# Editing a minibinder against the mRNA interferase RelE/StbE

Let me begin with an arginine. It sat on a helix of our target, the bacterial mRNA interferase RelE/StbE, and it offered a partner two kinds of chemistry: a long carbon stem to pack against, and a charged tip able to donate hydrogen bonds.

Here is the target: MAERKRLDFSISFRRAYQQLPAEIQAKVDKQLRLFKNNPGHPSLKIHPIRGTDGIWEAYVDIHYRFTFEIHKDWYLFRMVGTHDILKKEARR

And here is the starting minibinder, 91 residues long: PILAKLFKPFSKSSNGIDEIIDLAEKSSKSEATKKSTIAKAEKLQRKVNAFAIRKFDKALKKGATKEDFKEIKEVLKGVKKVQKDLKKEVQ

Folding the sequences together gives this model.
């Protein structure tokens, strides 16, 4: 049985992730496990970012989000952080 | 957090490969040698990233074990040996 989509992480995502408090890193890990199992899981609250072409946002908690692109065979996780990170994505 | 433990060694390995490309671009060796070394470094980087993606997937789906980290260490040790050889080609 072929796997549907692979997960890859940009350098920006990896850098931002490593600067997060350990508690938030654990929440990101949990949300990415949910994402891998079922991107439609309601706790992810996935939606497109208004004003971008193909960039999506997922919920980590009340303050933290991560962003990603959807490709045919893979997801590219772009950034993780607070609302300020999302504003930078929206300008693109 | 498991992704922190995974991201660090792969980022180190990728930075080492990028350094080789930079060295090759600045090298006094022939253009043929420089192009050959860069192509080998880029191929190595693609192989390492494909391996990393498989480990990310496994860790998120099933968790990461001591055996996974042993395998990562052994593979990246081999990558480092290839990096040393590529550096010699352009120095």
């Amino acid at each position: 049985m072929a796997e549907r989509k692979r997960l890859d992480f940009s350098i920006s995502f990896r850098r931002a992730y490593q600067q997060l408090p350990a508690e938030i890193q654990a929440k990101v890990d949990k949300q990415l496990r949910l994402f891998k199992n079922n991107p439609g899981h309601p706790s992810l609250k996935i939606h497109p970012i208004r004003g971008t072409d193909g960039i999506w946002e997922a919920y980590v908690d009340i303050h933290y989000r991560f962003t990603f692109e959807i490709h045919k065979d893979w997801y590219l996780f772009r950034m993780v952080g607070t609302h300020d990170i999302l504003k930078k994505e929206a300008r693109r | 957090p498991i992704l922190a433990k995974l991201f660090k060694p792969f980022s180190k390995s990728s930075n080492g490969i990028d350094e080789i490309i930079d060295l090759a671009e600045k090298s006094s060796k022939s253009e043929a040698t420089k192009k050959s070394t860069i192509a080998k470094a880029e191929k190595l980087q693609r192989k390492v990233n494909a391996f990393a993606i498989r480990k990310f997937d496994k860790a998120l789906k099933k968790g990461a074990t001591k055996e996974d980290f042993k395998e990562i260490k052994e593979v990246l040790k081999g990558v480092k040996k290839v990096q040393k050889d590529l550096k010699k080609e352009v120095q």

All structures, and all judgments of whether an edit strengthened, weakened or preserved binding, were computed rather than measured.

That arginine was target R14, and two binder helices met over it. From the first, F7 lay among target F9, F13, R14 and Y17. From the second, F56 rested on target F9 and R14, I53 on the strand carrying target R6 and D8, and L60 on target L32. I'll always flag the target's residues; the others are the binder's. Each trial edited the best design so far, which I'll call the reference.

## Trial 1: P1M

With P1M, the binder was predicted to hold the target more loosely. Proline, in the loop at the binder's tip, had rested against target Q25 and A26. The methionine variant could not be placed reliably, so I can only suggest that a long, flexible side chain suited this edge poorly. Proline stayed.

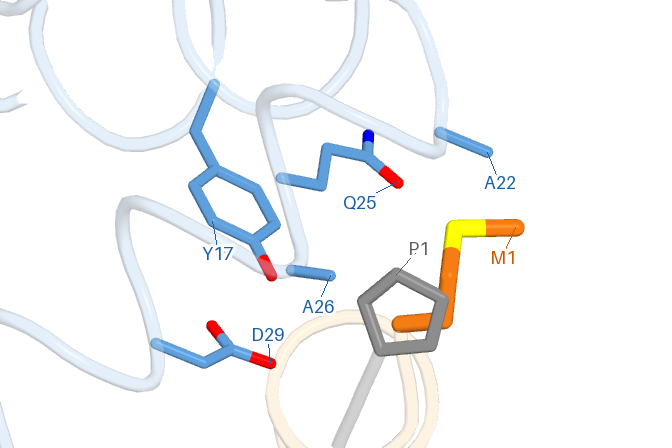
P1M laid onto the reference's pose, with the old side chain in gray, the new one in orange and target residues, including Q25 and A26, in blue. Throughout, dashed lines are the polar contacts of just the one model drawn; the text goes by what most predictions agree on, which may be fewer bonds.

## Trial 2: K61E

Under K61E, modelled binding was better. The lysine, on the second helix, had made no lasting contact, and the glutamate only grazed target R33 and K36. Both are positively charged, so the likely explanation is electrostatic: repulsion gave way to attraction, which needs no close packing. K61E entered the reference.

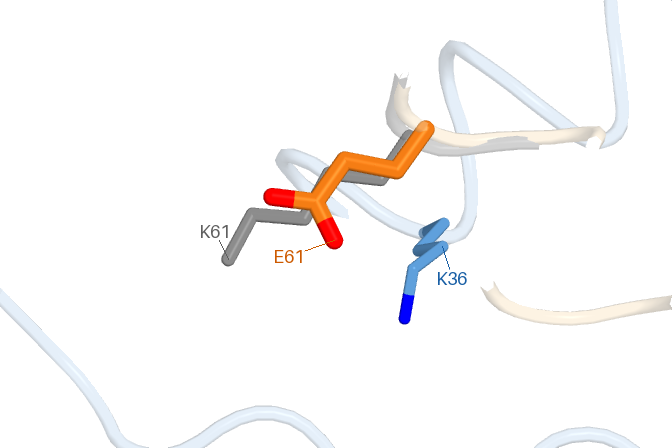
K61E beside target K36.

## Trial 3: F56I

For F56I, the computed verdict was detrimental. Phenylalanine had spanned target F9 and R14, whereas isoleucine reached only target F9, and a hydrogen bond from N49 to target R14 went too. Apparently the position needed the reach and flat face of a ring as well as hydrophobicity. F56 was kept.

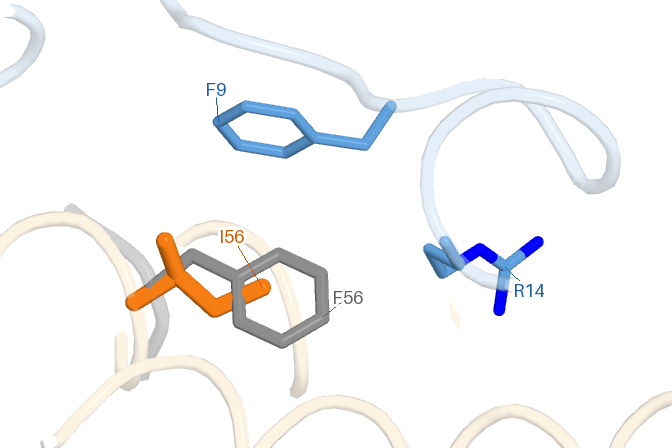
F56I with target F9 and R14.

## Trial 4: L60W

The L60W variant's predicted affinity was far lower than the reference's. Leucine had leaned from the second helix onto target L32; with tryptophan, no dependable arrangement emerged. The double ring was probably too bulky for the space against the target's helix, and the edit was dropped.

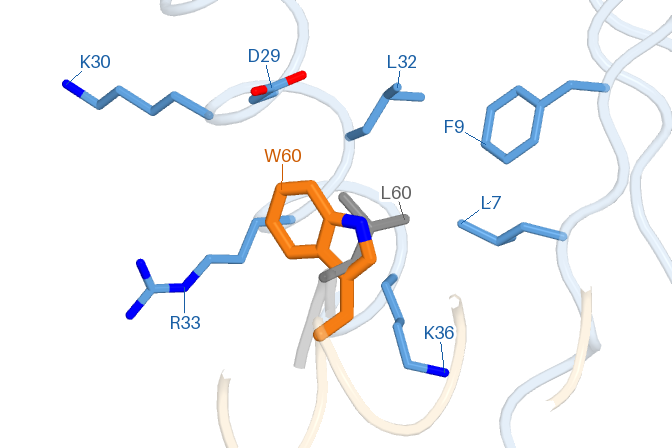
L60W laid onto the reference's pose, among target F9, L32, R33 and K36.

## Trial 5: S11N

With S11N, the binder was predicted to grip the target far more tightly. Serine, on the first helix, had only brushed target R14. Asparagine packed against that arginine and hydrogen-bonded to both its side chain and its backbone.

Further along the helix, S14 gained packing on target I11 and a hydrogen bond to target R14, and D18 formed a salt bridge with target R15, although N49 lost its bond to target R14. My reading is that the longer amide bridged a gap and settled this whole stretch onto the target. S11N joined K61E in the reference.

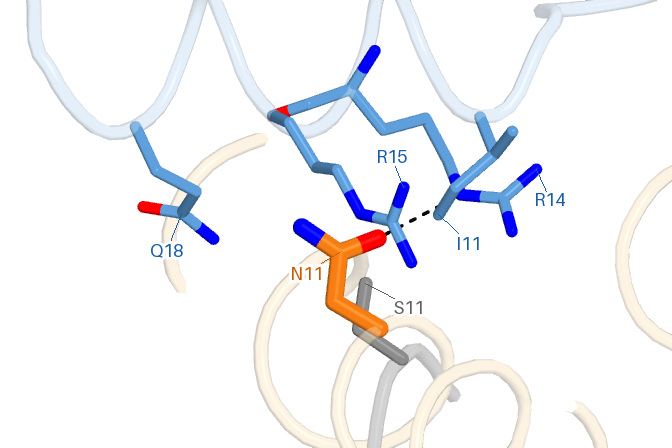
S11N with target I11, R14, R15 and Q18.

## Trial 6: L60Y

Under L60Y, computed binding was far worse. Leucine by now nestled among target F9, L32 and R33, while the tyrosine variant had no trustworthy placement. A second aromatic faring so badly here suggested room for only a compact side chain. Leucine remained.

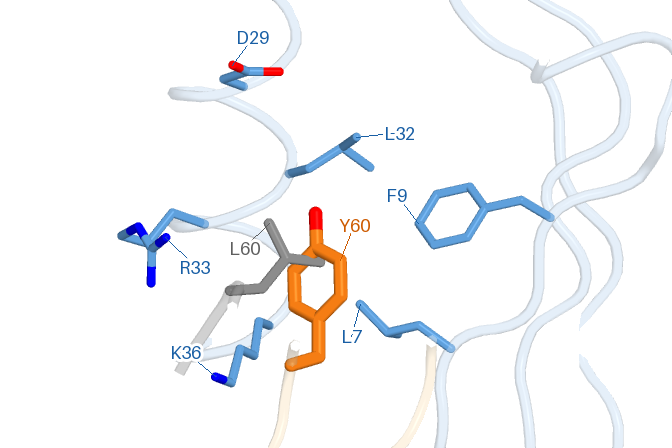
L60Y among target F9, L32 and R33.

## Trial 7: F7Y

The F7Y variant was judged strongly detrimental to predicted binding. Phenylalanine had sat among target F9, F13, R14 and Y17, and with tyrosine the binding geometry became uncertain. A hydroxyl is costly to bury without a partner, and perhaps this particular reference could not absorb the adjustment. The edit was not kept.

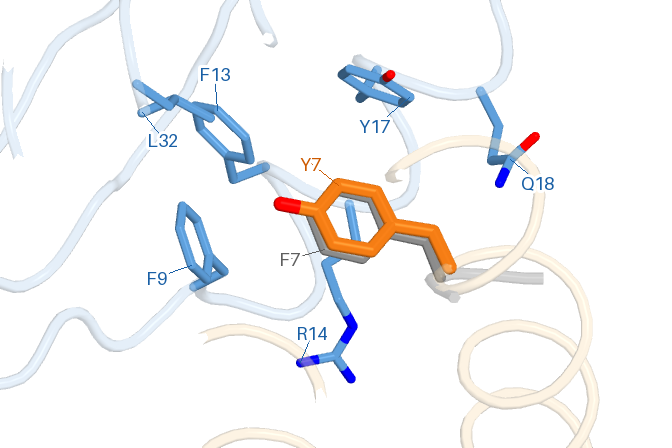
F7Y surrounded by target F9, F13, R14 and Y17.

## Trial 8: F7G

The F7G variant's expected affinity fell far below the reference's. Without a side chain, the position lost its packing in the target's aromatic cluster and merely skimmed target Q18. L3 lost its backbone hydrogen bond to target D29, and L60 left target F9, though N49 regained its bond to target R14. Glycine presumably left a hollow, and may have loosened the helix too. F7 stayed.

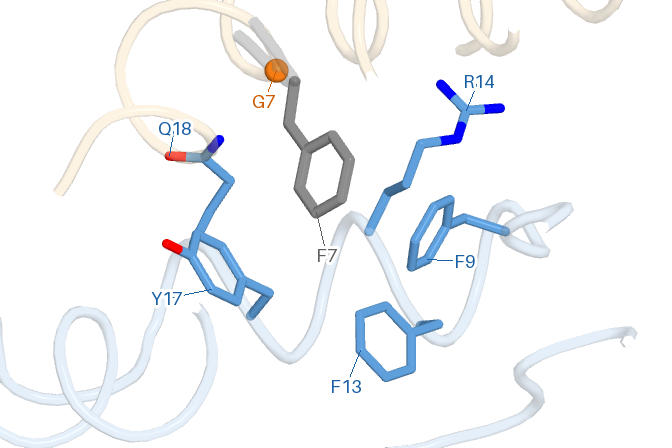
F7G with target F9, F13, R14, Y17 and Q18.

## Trial 9: A4S

With A4S, the binder was predicted to bind much like the reference. Alanine, early in the first helix, had lain against target Y17 and made backbone hydrogen bonds to target Y17 and Q18. Serine preserved all that and added a hydrogen bond to target Q18, which may simply have replaced one to water. The reference kept alanine.

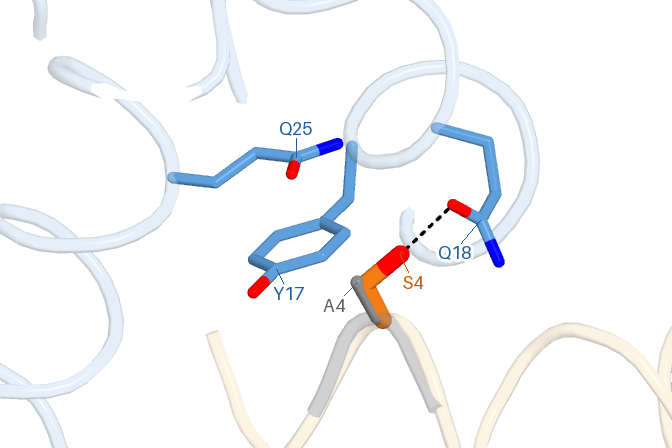
A4S beside target Y17 and Q18.

## Trial 10: A4L

Under A4L, modelled binding was much worse. Leucine actually touched more, extending the packing from target Y17 to target Q18 and Q25, while N11 gained a hydrogen bond to target Q18 and L60 reached target L7. But position 4 lost its backbone bond to target Q18, and S14 its bond to target R14. I suspect the bulk shifted the helix out of its close fit. The edit was discarded.

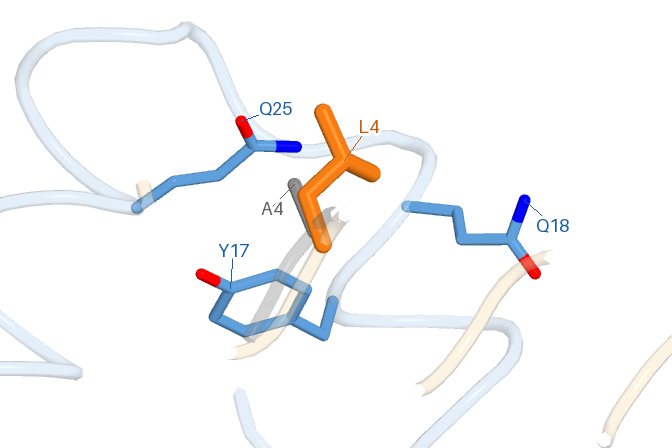
A4L with target Y17, Q18 and Q25.

## Trial 11: A4N

For A4N, the prediction came back detrimental. Like leucine, asparagine reached target Q25 and gave up the backbone bond to target Q18. N11 again bonded to that glutamine, and S14 slipped off target I11. Since a polar and a nonpolar residue both hurt while serine was tolerated, size looked like the constraint. Alanine remained.

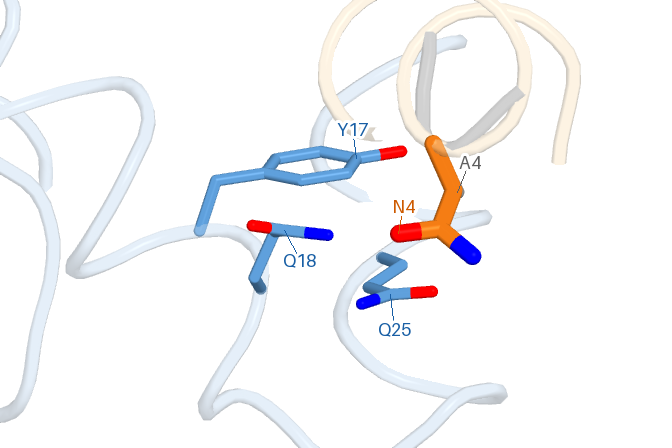
A4N next to target Y17, Q18 and Q25.

## Trial 12: F7H

The F7H variant's computed affinity was far lower than the reference's. Phenylalanine's fit against target F9, F13, R14 and Y17 gave way to a placement too uncertain to interpret. Histidine's ring is smaller and more polar, plausibly a poor filling for that largely hydrophobic patch. The reference was unchanged.

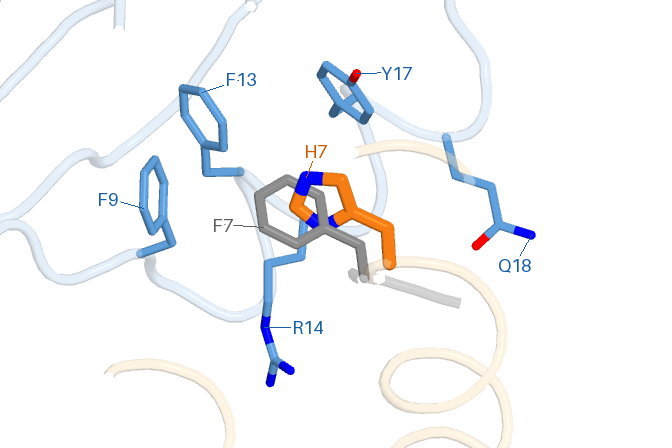
F7H among target F9, F13, R14 and Y17.

## Trial 13: I53V

With I53V, the binder was expected to hold on about as well as the reference. Valine lay across target R6 and D8, just as isoleucine had. The extra carbon of isoleucine seemingly contributed little against these charged strand residues. With nothing gained, the edit was not carried forward.

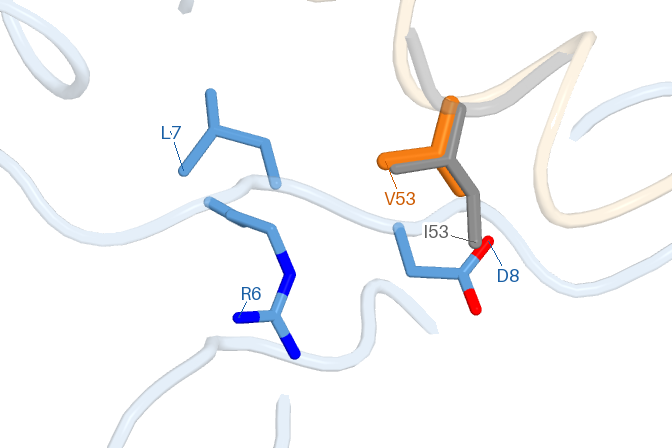
I53V alongside target R6, L7 and D8.

## Trial 14: N11E

Under N11E, predicted binding was far worse. Asparagine's hydrogen bonds and packing with target R14 vanished, and glutamate made only glancing contact with target R15 and Q18. S14 lost its hold on target I11 and R14, and D18 its salt bridge to target R15, while N49 recovered its bond to target R14.

You might expect an acid to suit two arginines. But glutamate is longer, and its side chain cannot donate a hydrogen bond to a backbone carbonyl, which probably mattered more than charge. N11 stayed.

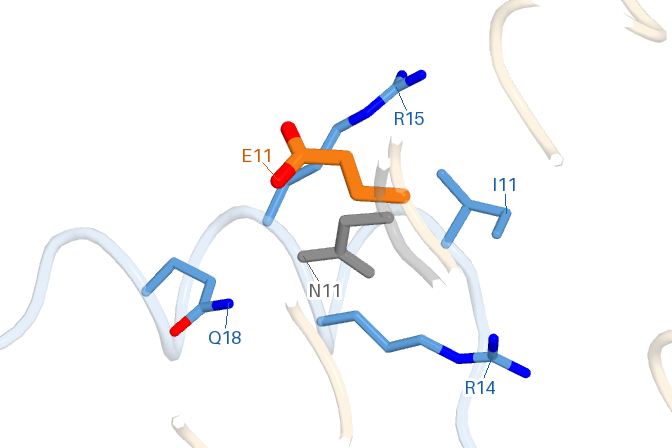
N11E with target I11, R14, R15 and Q18.

## Trial 15: I53N

For I53N, the computed verdict was strongly beneficial. Isoleucine had simply rested on target R6 and D8. Asparagine kept the contact with target D8 and hydrogen-bonded to the backbone of target F9. Elsewhere, F10 gained a backbone hydrogen bond to target R14, N11 bonded to target Q18, and Q45 settled against target I11.

An exposed strand edge offers backbone groups that a hydrocarbon cannot satisfy, and pairing an amide with them may have seated both helices better. The reference now carried K61E+S11N+I53N.

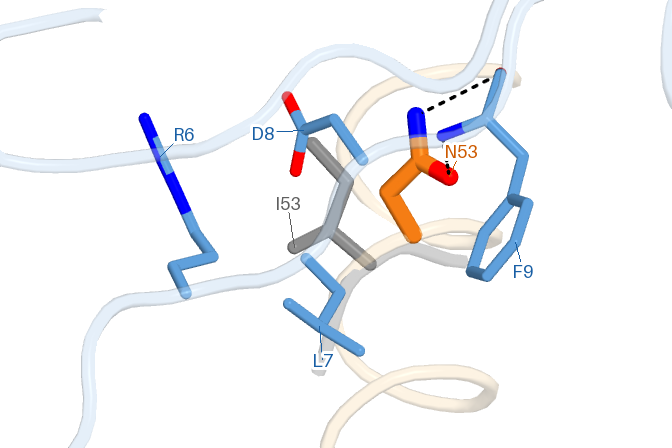
I53N alongside target R6, L7, D8 and F9.

## Trial 16: P1G

The P1G variant's modelled affinity was about level with the reference's. Glycine gave up proline's packing on target Q25 and A26 for a faint touch on target D29, and L3 lost its backbone bond to that aspartate. Those contacts seemed dispensable here, so methionine's earlier penalty may have come from what it added. Proline was retained.

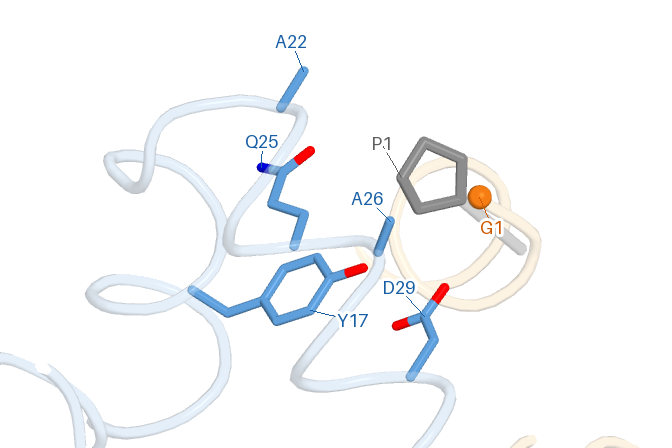
P1G near target Q25, A26 and D29.

## Trial 17: F7Y

With F7Y made on the current reference, predicted binding was about the same. Tyrosine packed against target F13, R14 and Y17, though the contact with target F9 went, as did the backbone bond from F10 to target R14.

Recall that this edit was very damaging in trial 7. The two references differed only by I53N, so firmer anchoring on the strand may have let the interface accommodate the hydroxyl. Phenylalanine stayed.

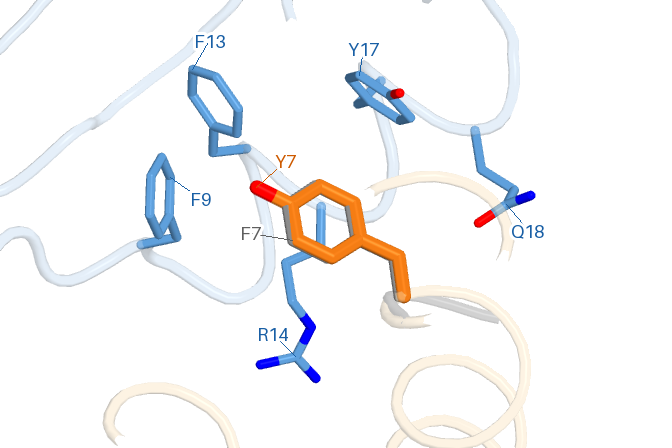
F7Y with target F9, F13, R14 and Y17.

## Trial 18: N53L

Under N53L, computed binding was much worse. Leucine still touched target D8, but the hydrogen bond to the backbone of target F9 was gone. So were the bonds from F10 and N49 to target R14, and the packing of Q45 on target I11. Leucine resembles asparagine in shape, which points to the amide's chemistry as what counted. N53 was kept.

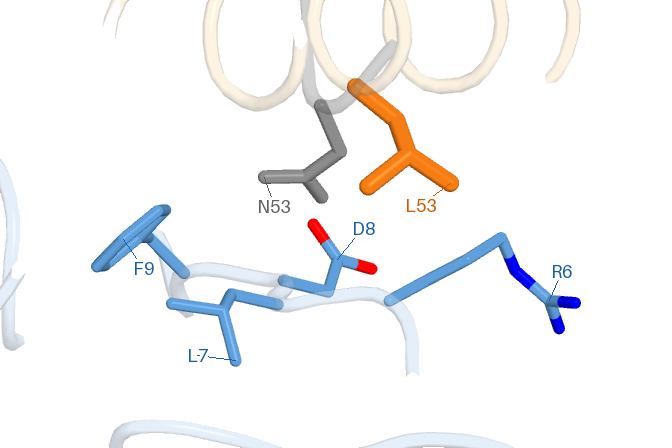
N53L beside target D8 and F9.

## Trial 19: L60I

For L60I, the predicted effect was inconsequential. Isoleucine kept leucine's contacts with target F9, L32, R33 and K36, and added target L7 without evident benefit. Either compact aliphatic side chain seemed to fill the space adequately, and the reference kept leucine.

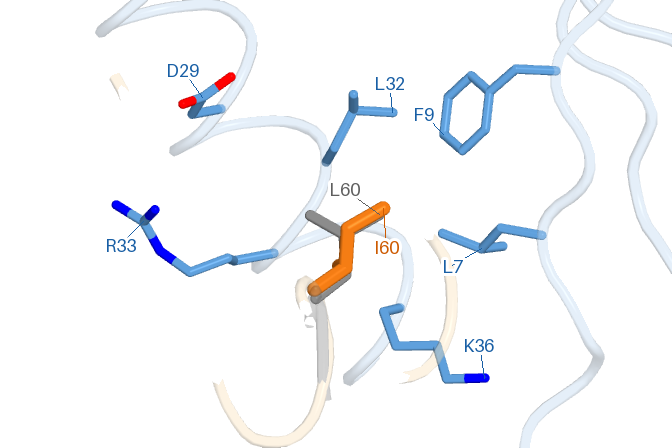
L60I among target L7, F9, L32, R33 and K36.

## What this target wants from a binder

The best design overall was S11N+I53N+K61E. It was predicted to bind far better than the start, and its interface was modelled with confidence.

Here is its sequence: PILAKLFKPFNKSSNGIDEIIDLAEKSSKSEATKKSTIAKAEKLQRKVNAFANRKFDKALEKGATKEDFKEIKEVLKGVKKVQKDLKKEVQ

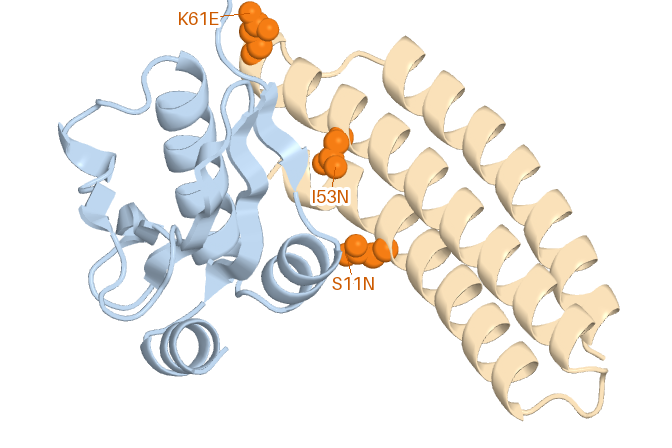
The whole final complex, with the target in pale blue, the binder in pale orange and the side chains changed by S11N+I53N+K61E as orange spheres.

So what should you take away? The predictions favored a well-fitted hydrophobic center: phenylalanine at binder position 7 among target F9, F13, R14 and Y17, another at 56 spanning target F9 and R14, and leucine or isoleucine at 60 against target L32. Around it, they favored amides that reached the target's backbone. Asparagine at 11, engaging target R14, and asparagine at 53, engaging target F9, brought the largest gains. They also preferred alanine or serine at 4, and glutamate over lysine at 61, where the final model showed a salt bridge to target R4 and packing on target K36.

The predictions argued against large aromatics at 60, leucine or asparagine at 4, methionine at 1, isoleucine at 56, and glycine or histidine at 7, where tyrosine was tolerated only with N53 present. And they strongly disfavored giving up either amide, whether for an acid at 11 or a hydrocarbon at 53.